Side-chain replacements in a minibinder against a bacterial transcriptional repressor

The target was a bacterial transcriptional repressor. Its site combined helical surfaces and two loops, with a largely nonpolar centre and charged residues around the rim.

Target sequence: MEATVKQKLVSEFIGKCRSEGLSVTPQRLLIYQALVDDTSHPSPEKVYQTLHADHPTISLATVYKTLETFQKHGLVSLVTTLHNTLRYDPKVKRHHHIVCVKCKKVIDLEDAELDALKIPKAVTRENNLIDYSVHFNVICAECREKK

Starting binder, 94 residues: SRTLRMAYRAVEEAIEKVDSGEFDEEKAELQEIIAKLKGENEEGYEFMKEFYGFFMQFYNAAKAGKVSPRRKEKFKEFLQIVFNELAQMIREAQ

In silico complex, binder last:
């Protein structure tokens, strides 16, 4: 991820923390930085492994609780997968994903046509639609080569 | 809040010294700044105390010769984030 994109995400994160009344602490900054630095949409365990080598005072429980707090305040988003694993994305705007069912790789997909899907009346007739996201389950090129 | 400005400048100087790992002056400055903040600015004190803990983890690794180029890059980015947050805390104290 380019440095200017990282800087914008961090600036937006800090601004959102303030608007949500959430303290900006060095520990939260470290955890958010690890999330931004890892484009794989990491699990809390992966974030912990990345941080623990350099920052042994950060516990796995702290990472889980912190990422949950971020998600509840809209600072990060939870990536939905078929495998019921917790994956996090610093991007909170609606966007879509390509998920490899073999290696579990998650790739961002931004597409204006997907953002403008015609919502079936079965969804809107008796429900108030809040949001949607699309994910495509694939076998990635790398995994196809291993078949 | 002059003490927060001292913290801001100490972090700025630390950014310049990440590659060398020669932080002895900044370590001493940060200890004095934290002690002074305790009686002046509780929010600044708690922030800088926690920051100092993570700073010392890098400092000790650097003294032991155990800091990869990638870890230096990540630490510079962390320091820049802390620097920007200190700037914001200074603005809010006015």
């Amino acid at each position: 991820m380019e440095a200017t994109v990282k800087q914008k995400l961090v600036s937006e994160f800090i601004g959102k923390c303030r608007s949500e009344g959430l303290s900006v602490t060095p520990q939260r900054l470290l955890i958010y930085q690890a999330l931004v630095d890892d484009t794989s949409h990491p699990s809390p365990e992966k974030v912990y492994q990345t941080l623990h080598a350099d920052h042994p005072t950060i516990s796995l429980a702290t990472v889980y609780k912190t990422l949950e707090t971020f998600q509840k305040h809209g600072l990060v988003s939870l990536v939905t997968t078929l495998h019921n694993t917790l994956r996090y994305d610093p991007k909170v705007k609606r966007h879509h994903h390509i998920v490899c069912v073999k290696c579990k790789k998650v790739i961002d997909l931004e597409d204006a046509e997907l953002d403008a899907l015609k919502i079936p009346k079965a969804v809107t007739r008796e429900n108030n639609l809040i949001d949607y996201s699309v994910h495509f389950n694939v076998i990635c090129a790398e995994c196809r080569e291993k078949k | 809040s002059r003490t927060l400005r001292m913290a801001y400048r100490a972090v700025e100087e630390a950014i310049e010294k990440v590659d060398s790992g020669e932080f002895d002056e900044e370590k001493a400055e940060l200890q004095e700044i934290i002690a002074k903040l305790k009686g002046e600015n509780e929010e600044g004190y708690e922030f800088m105390k926690e920051f100092y803990g993570f700073f010392m983890q890098f400092y000790n690794a650097a003294k032991a010769g155990k800091v990869s180029p990638r870890r230096k890059e990540k630490f510079k980015e962390f320091l820049q984030i802390v620097f920007n947050e200190l700037a914001q805390m200074i603005r809010e104290a006015q």

The binder met the site with its third and fourth helices. Its F47, F51, F54 and F78 gathered around target P26, while its E85, Q88 and E92 faced target R18. Each design was compared with the parent, meaning the best design up to that point. All structures and binding effects were model predictions, and experiments might show something different.

The first design combined F to Y at position 51 with E to R at position 77. Binder F51, in helix 3, had rested on target P26, and binder E77, in helix 4, had sat near the like-charged target D37. Together the replacements were predicted to impair binding, and neither was kept. The new arginine formed a salt bridge with target D37 but approached the positive target K6, while the tyrosine only grazed target P26. Either the lost packing or the new repulsion could have been responsible.

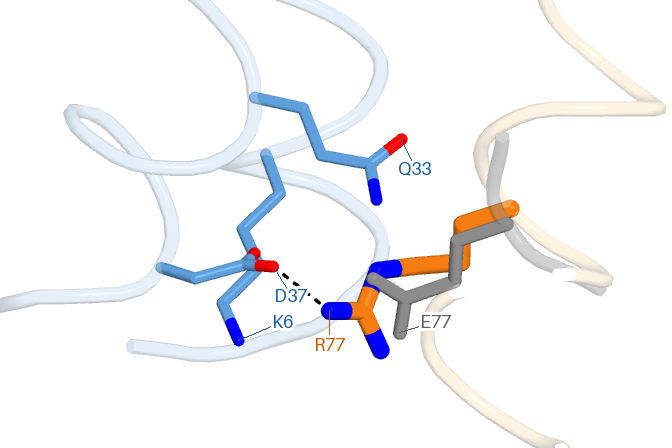
E to R at binder position 77, with the old side chain gray, the new one orange, and target K6, Q33 and D37 blue. The close-ups each come from a single predicted structure, whose polar contacts are dashed; the text goes by what most predictions agree on, which may be fewer bonds.

Next came E to Y at position 50, in helix 3. The glutamate had lain against target P26 and hydrogen-bonded to the backbone of target Q27. Set against the parent, this variant was predicted to bind far more weakly, and it was dropped. No reliable pose emerged, so the tyrosine's contacts could not be read. A rigid, bulky ring may not have fitted so close to the target backbone.

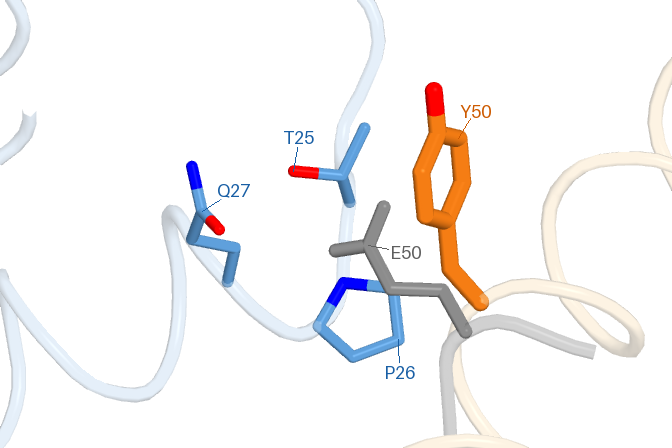
E to Y at binder position 50, with target T25, P26 and Q27.

E to A at position 77 removed the binder's negative charge beside target D37. In predicted binding, the comparison with the parent was a tie, and the glutamate stayed. The alanine just brushed target Q33, and binder E92 gained packing against target R18. The apparent repulsion at this edge seemed to cost little.

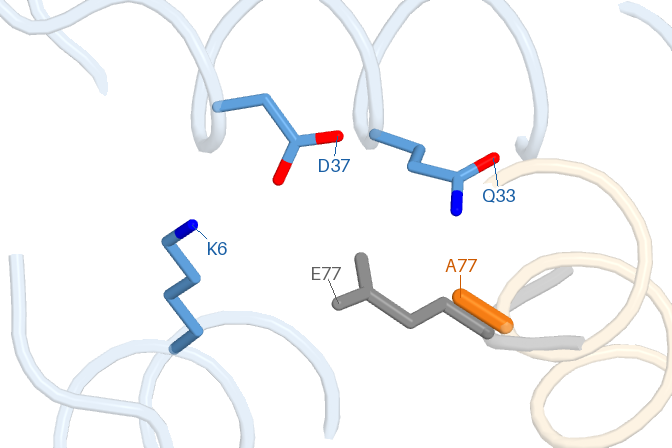
E to A at binder position 77, with target K6, Q33 and D37.

Q to F at position 57 replaced a helix 3 glutamine that had leaned on target H55 and hydrogen-bonded to target H55 and T57. With this replacement the binder was expected to hold the target less avidly, so the parent stood. The ring lay against target P56 and T57, but nonpolar contact with this loop apparently did not repay the lost hydrogen bonds.

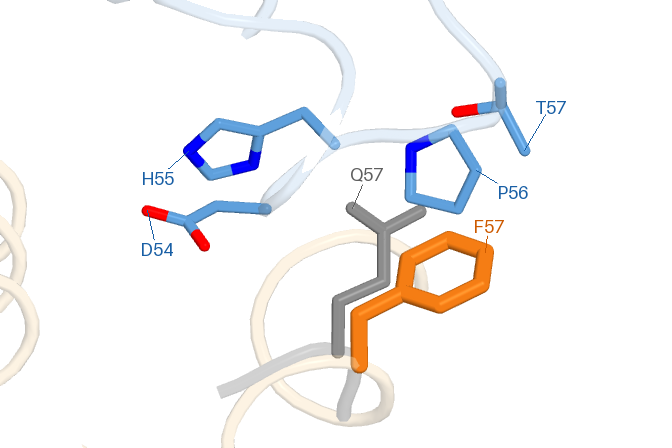
Q to F at binder position 57, with target D54, H55, P56 and T57.

In helix 4, F to N at position 78 exchanged a ring that had covered target P26 and L30 for a small amide. This was expected to weaken the complex and was not kept. The asparagine touched target L29 and hydrogen-bonded to target Q33. New contacts appeared elsewhere, but binder F47 lost its packing against target V24, P26 and L29. The ring at 78 probably helped seat the whole aromatic cluster.

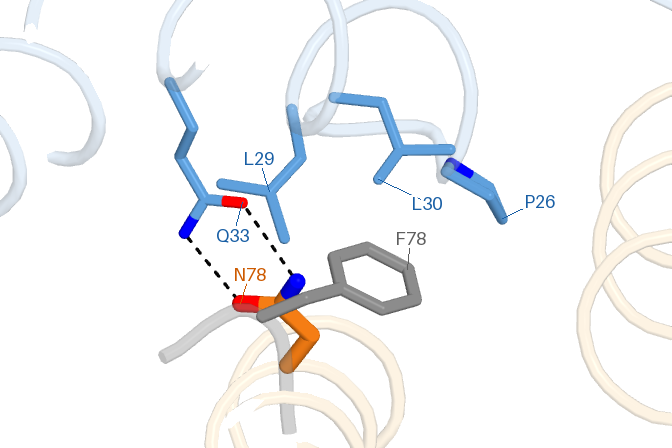
F to N at binder position 78, with target P26, L29, L30 and Q33.

The next design paired V to A at position 67 with E to Q at position 85. Binder V67, in a loop, had made no lasting contact with the target, whereas binder E85, in helix 4, had touched target V24 and formed a salt bridge with target R18. The pair was predicted to improve binding, and this design became the parent. The alanine also lacked a stable contact, and the glutamine stayed against target V24 without the salt bridge. These contacts did not explain the gain, and neither replacement could be credited alone.

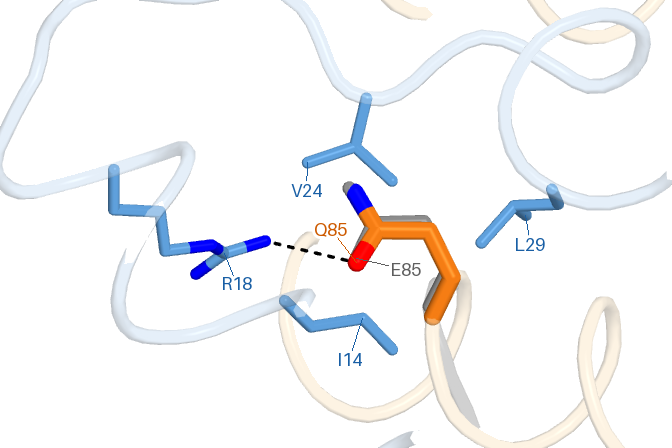
E to Q at binder position 85, with target I14, R18, V24 and L29.

F to W at position 54 enlarged a helix 3 ring that had nestled among target P26, Q27, L30, H55 and I58. Relative to the parent, the variant was computed to bind far more weakly and was set aside. The tryptophan kept most of those neighbours but lost target P26, and binder Q57 lost its hydrogen bond to target H55. The pocket seemed too tight to take the larger ring without disturbing its surroundings.

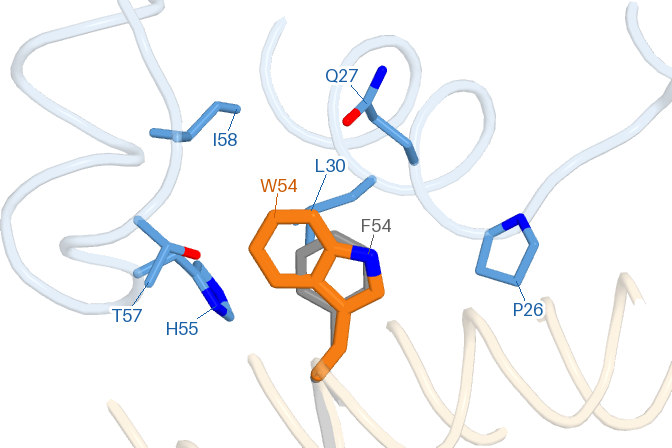
F to W at binder position 54, with target P26, Q27, L30, H55, T57 and I58.

N to I at position 84 changed a helix 4 residue that had no consistent contact with the target. On predicted binding, the advantage went to the variant, which became the parent. The isoleucine settled against target I14, as did binder Q85 and Q88. Binder E43 also gained a salt bridge with target R18, although binder Q57 lost its packing against target H55. A branched nonpolar side chain likely extended the interface over a hydrophobic patch that the asparagine had left unused.

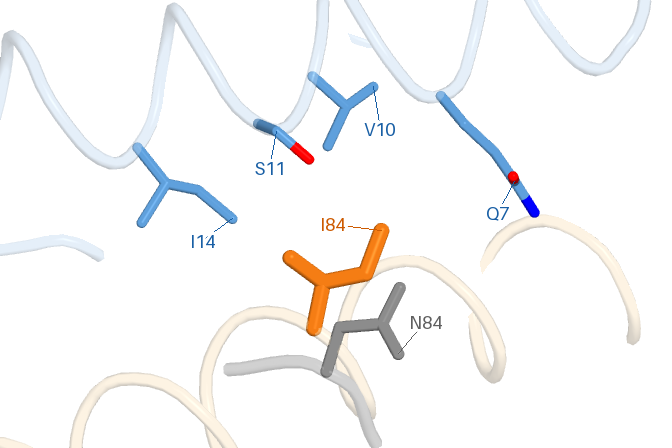
N to I at binder position 84, with target Q7, V10, S11 and I14.

Q to D at position 85 put a short acid where the glutamine had touched target I14 and V24. The model suggested that this binder might well hold the target less avidly, and the glutamine was retained. The aspartate kept both contacts and added a salt bridge with target R18. Holding a charge on so short a side chain, beside nonpolar residues, may have cost more in lost hydration than the bridge returned.

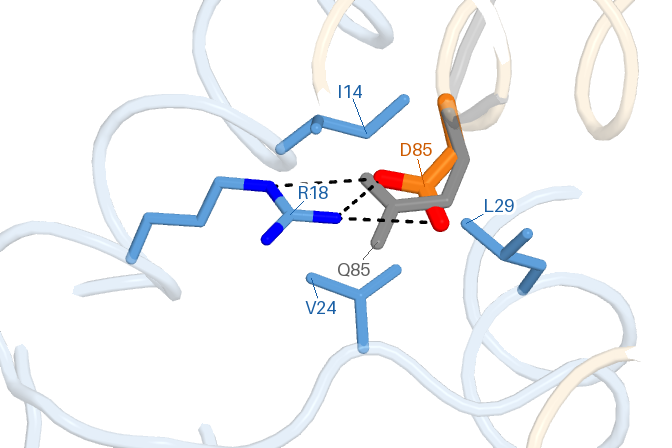
Q to D at binder position 85, with target I14, R18, V24 and L29.

Q to M at position 85 swapped the same glutamine, beside target I14 and V24, for a flexible nonpolar residue. The replacement was expected to leave the complex about as stable as before, and it was not adopted. The methionine reached target I14, R18 and V24, while binder E92 lost its packing against target R18. Its similar length probably let it fill the space much as glutamine had.

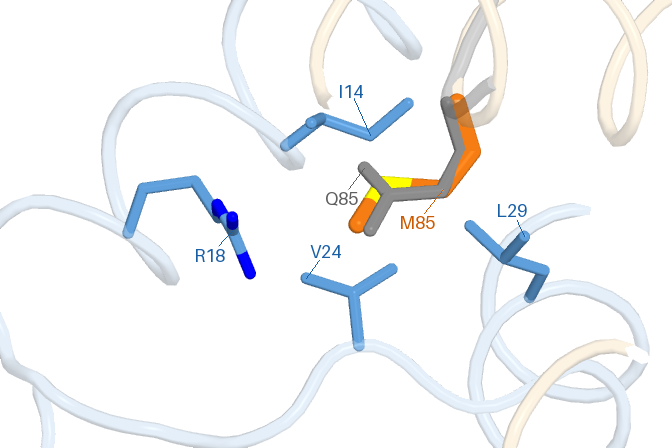
Q to M at binder position 85, with target I14, R18, V24 and L29.

I to A at position 81 trimmed a helix 4 side chain that had pressed against target V10, L29 and Q33. This was predicted to improve binding, and the design became the parent. The alanine touched only target L29, but binder E77 gained a backbone hydrogen bond with target Q33, and binder Q85 a hydrogen bond to target R18. Binder K74 also came near the like-charged target K6. The smaller residue may have let the helix sit more comfortably against the target, outweighing the direct contacts it gave up.

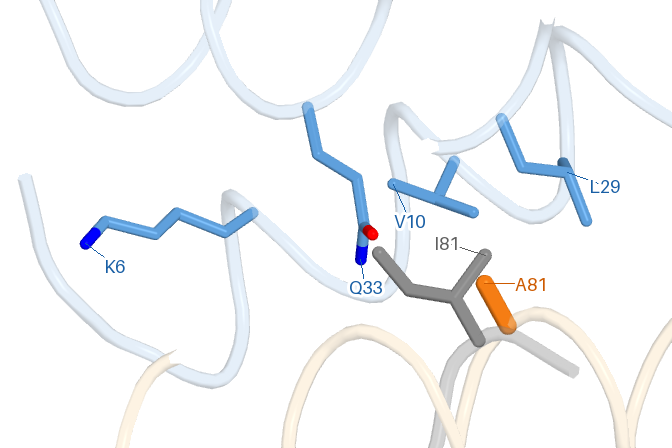
I to A at binder position 81, with target K6, V10, L29 and Q33.

K to R at position 74 altered the helix 4 lysine that lay near target K6 and formed a salt bridge with target D37. Variant and parent were computed to bind about equally, so the lysine stayed. The arginine paired with target D54 instead, apparently trading one rim salt bridge for another of similar worth.

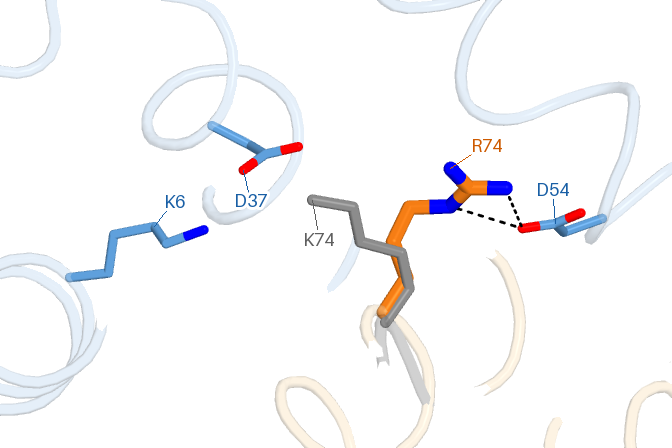
K to R at binder position 74, with target K6, D37 and D54.

E to M at position 50 replaced the glutamate that rested on target P26 and bonded to the backbone of target Q27. Predicted binding came out level with the parent, which was retained. The methionine lay along target T25, P26 and Q27 without the hydrogen bond, and binder Q85 lost its bond to target R18. Added packing may have offset these losses, with a flexible chain fitting where tyrosine apparently had not.

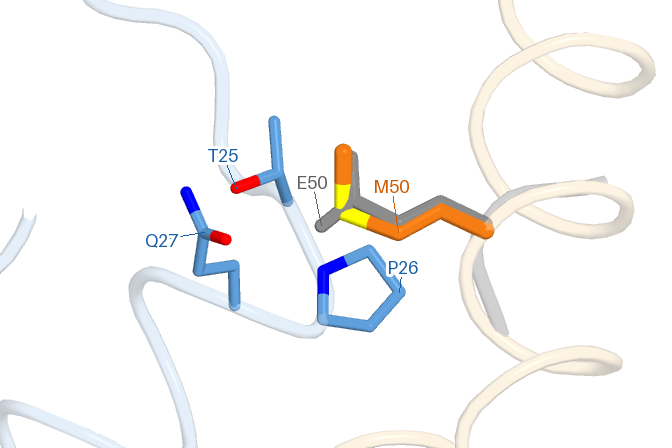
E to M at binder position 50, with target T25, P26 and Q27.

Toward the end of helix 4, M to D at position 89 changed a residue that had only skimmed target R18. With aspartate there, the binder was expected to hold the target much as before, and the parent stood. The acid formed a salt bridge with target R18, but binder E43 lost its own, and binder F47 lost contact with target L29. The target arginine seemed merely to have changed partners.

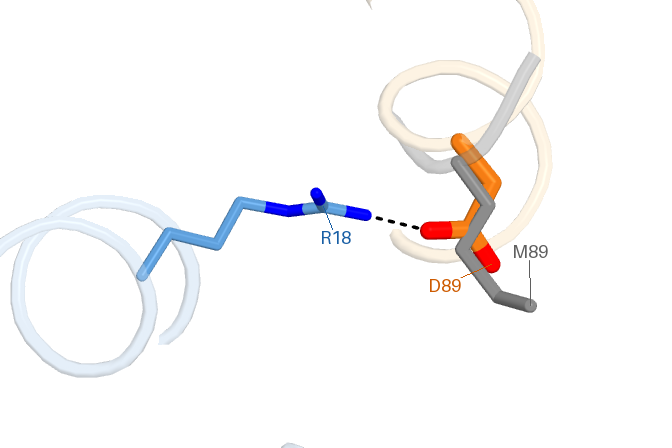
M to D at binder position 89, with target R18.

M to Q at position 89 put a neutral amide in place of that methionine at the fringe of target R18. This was expected to leave the strength of the complex essentially unchanged and was not carried forward. The glutamine made the same glancing contact, suggesting that the position contributed little.

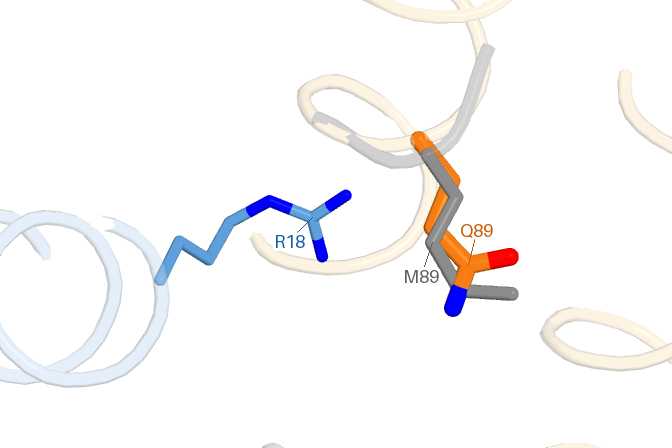
M to Q at binder position 89, with target R18.

R to S at position 71 shortened a helix 4 arginine that had engaged target D54 through packing, a salt bridge and a hydrogen bond to its backbone. The replacement made little difference to predicted binding, and the arginine stayed. The serine made just a hydrogen bond to target D54. The arginine's additional interactions may have been worth little at the rim, where water competes for charged groups.

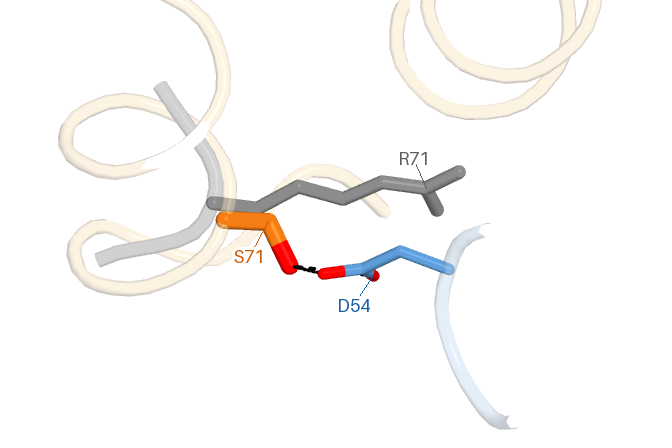
R to S at binder position 71, with target D54.

Another design combined F to Y at position 54 with Q to E at position 85. The phenylalanine had sat among target P26, Q27, L30, H55 and I58, while the glutamine had touched target I14 and V24 and hydrogen-bonded to target R18. Variant and parent were predicted to bind about the same, and neither replacement was kept. The tyrosine preserved the pocket contacts and added a hydrogen bond to target Q27. The glutamate formed a salt bridge with target R18 but left target I14, and binder E43 lost its bridge. Both replacements may have been neutral, or their effects may have cancelled.

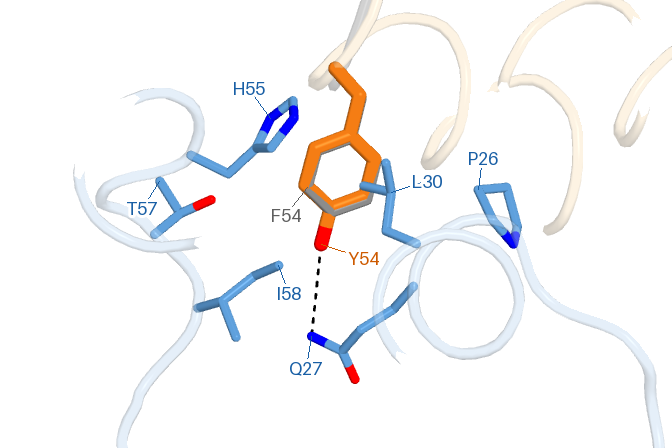
F to Y at binder position 54, with target P26, Q27, L30, H55, T57 and I58.

The best design overall carried V to A at position 67, I to A at position 81, N to I at position 84 and E to Q at position 85. Its predicted binding was far better than that of the start, and its interface was modelled with confidence.

Final binder: SRTLRMAYRAVEEAIEKVDSGEFDEEKAELQEIIAKLKGENEEGYEFMKEFYGFFMQFYNAAKAGKASPRRKEKFKEFLQAVFIQLAQMIREAQ

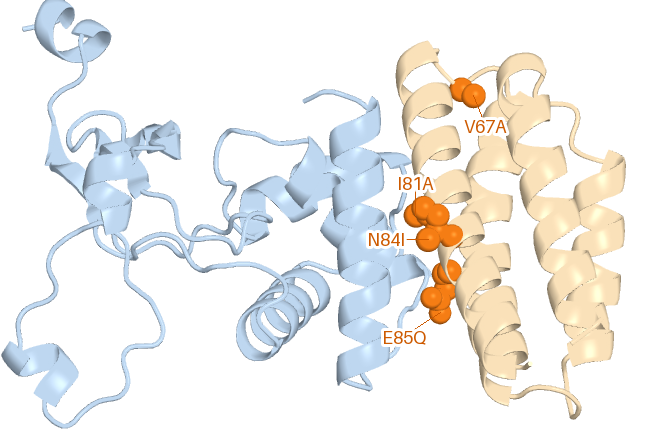
The whole final complex, with the target pale blue, the binder pale orange and the side chains that differ from the start as orange spheres.

Taken together, the predictions favored an aromatic core of binder F47, F51, F54 and F78 around target P26 and the nearby leucines, with binder Q57 hydrogen-bonding to target H55 and T57. Along binder helix 4, they favored a small residue at 81, a nonpolar one at 84 to cover target I14, and glutamine or methionine at 85. Binder position 50 accepted a flexible glutamate or methionine. Single replacements at binder positions 71, 74, 77 and 89 mattered little, and new salt bridges from replaced residues brought no evident gain.

On the binder, the predictions weighed most heavily against tyrosine at 50 and tryptophan at 54. They also disfavored phenylalanine at 57, asparagine at 78, aspartate at 85, and tyrosine at 51 combined with arginine at 77.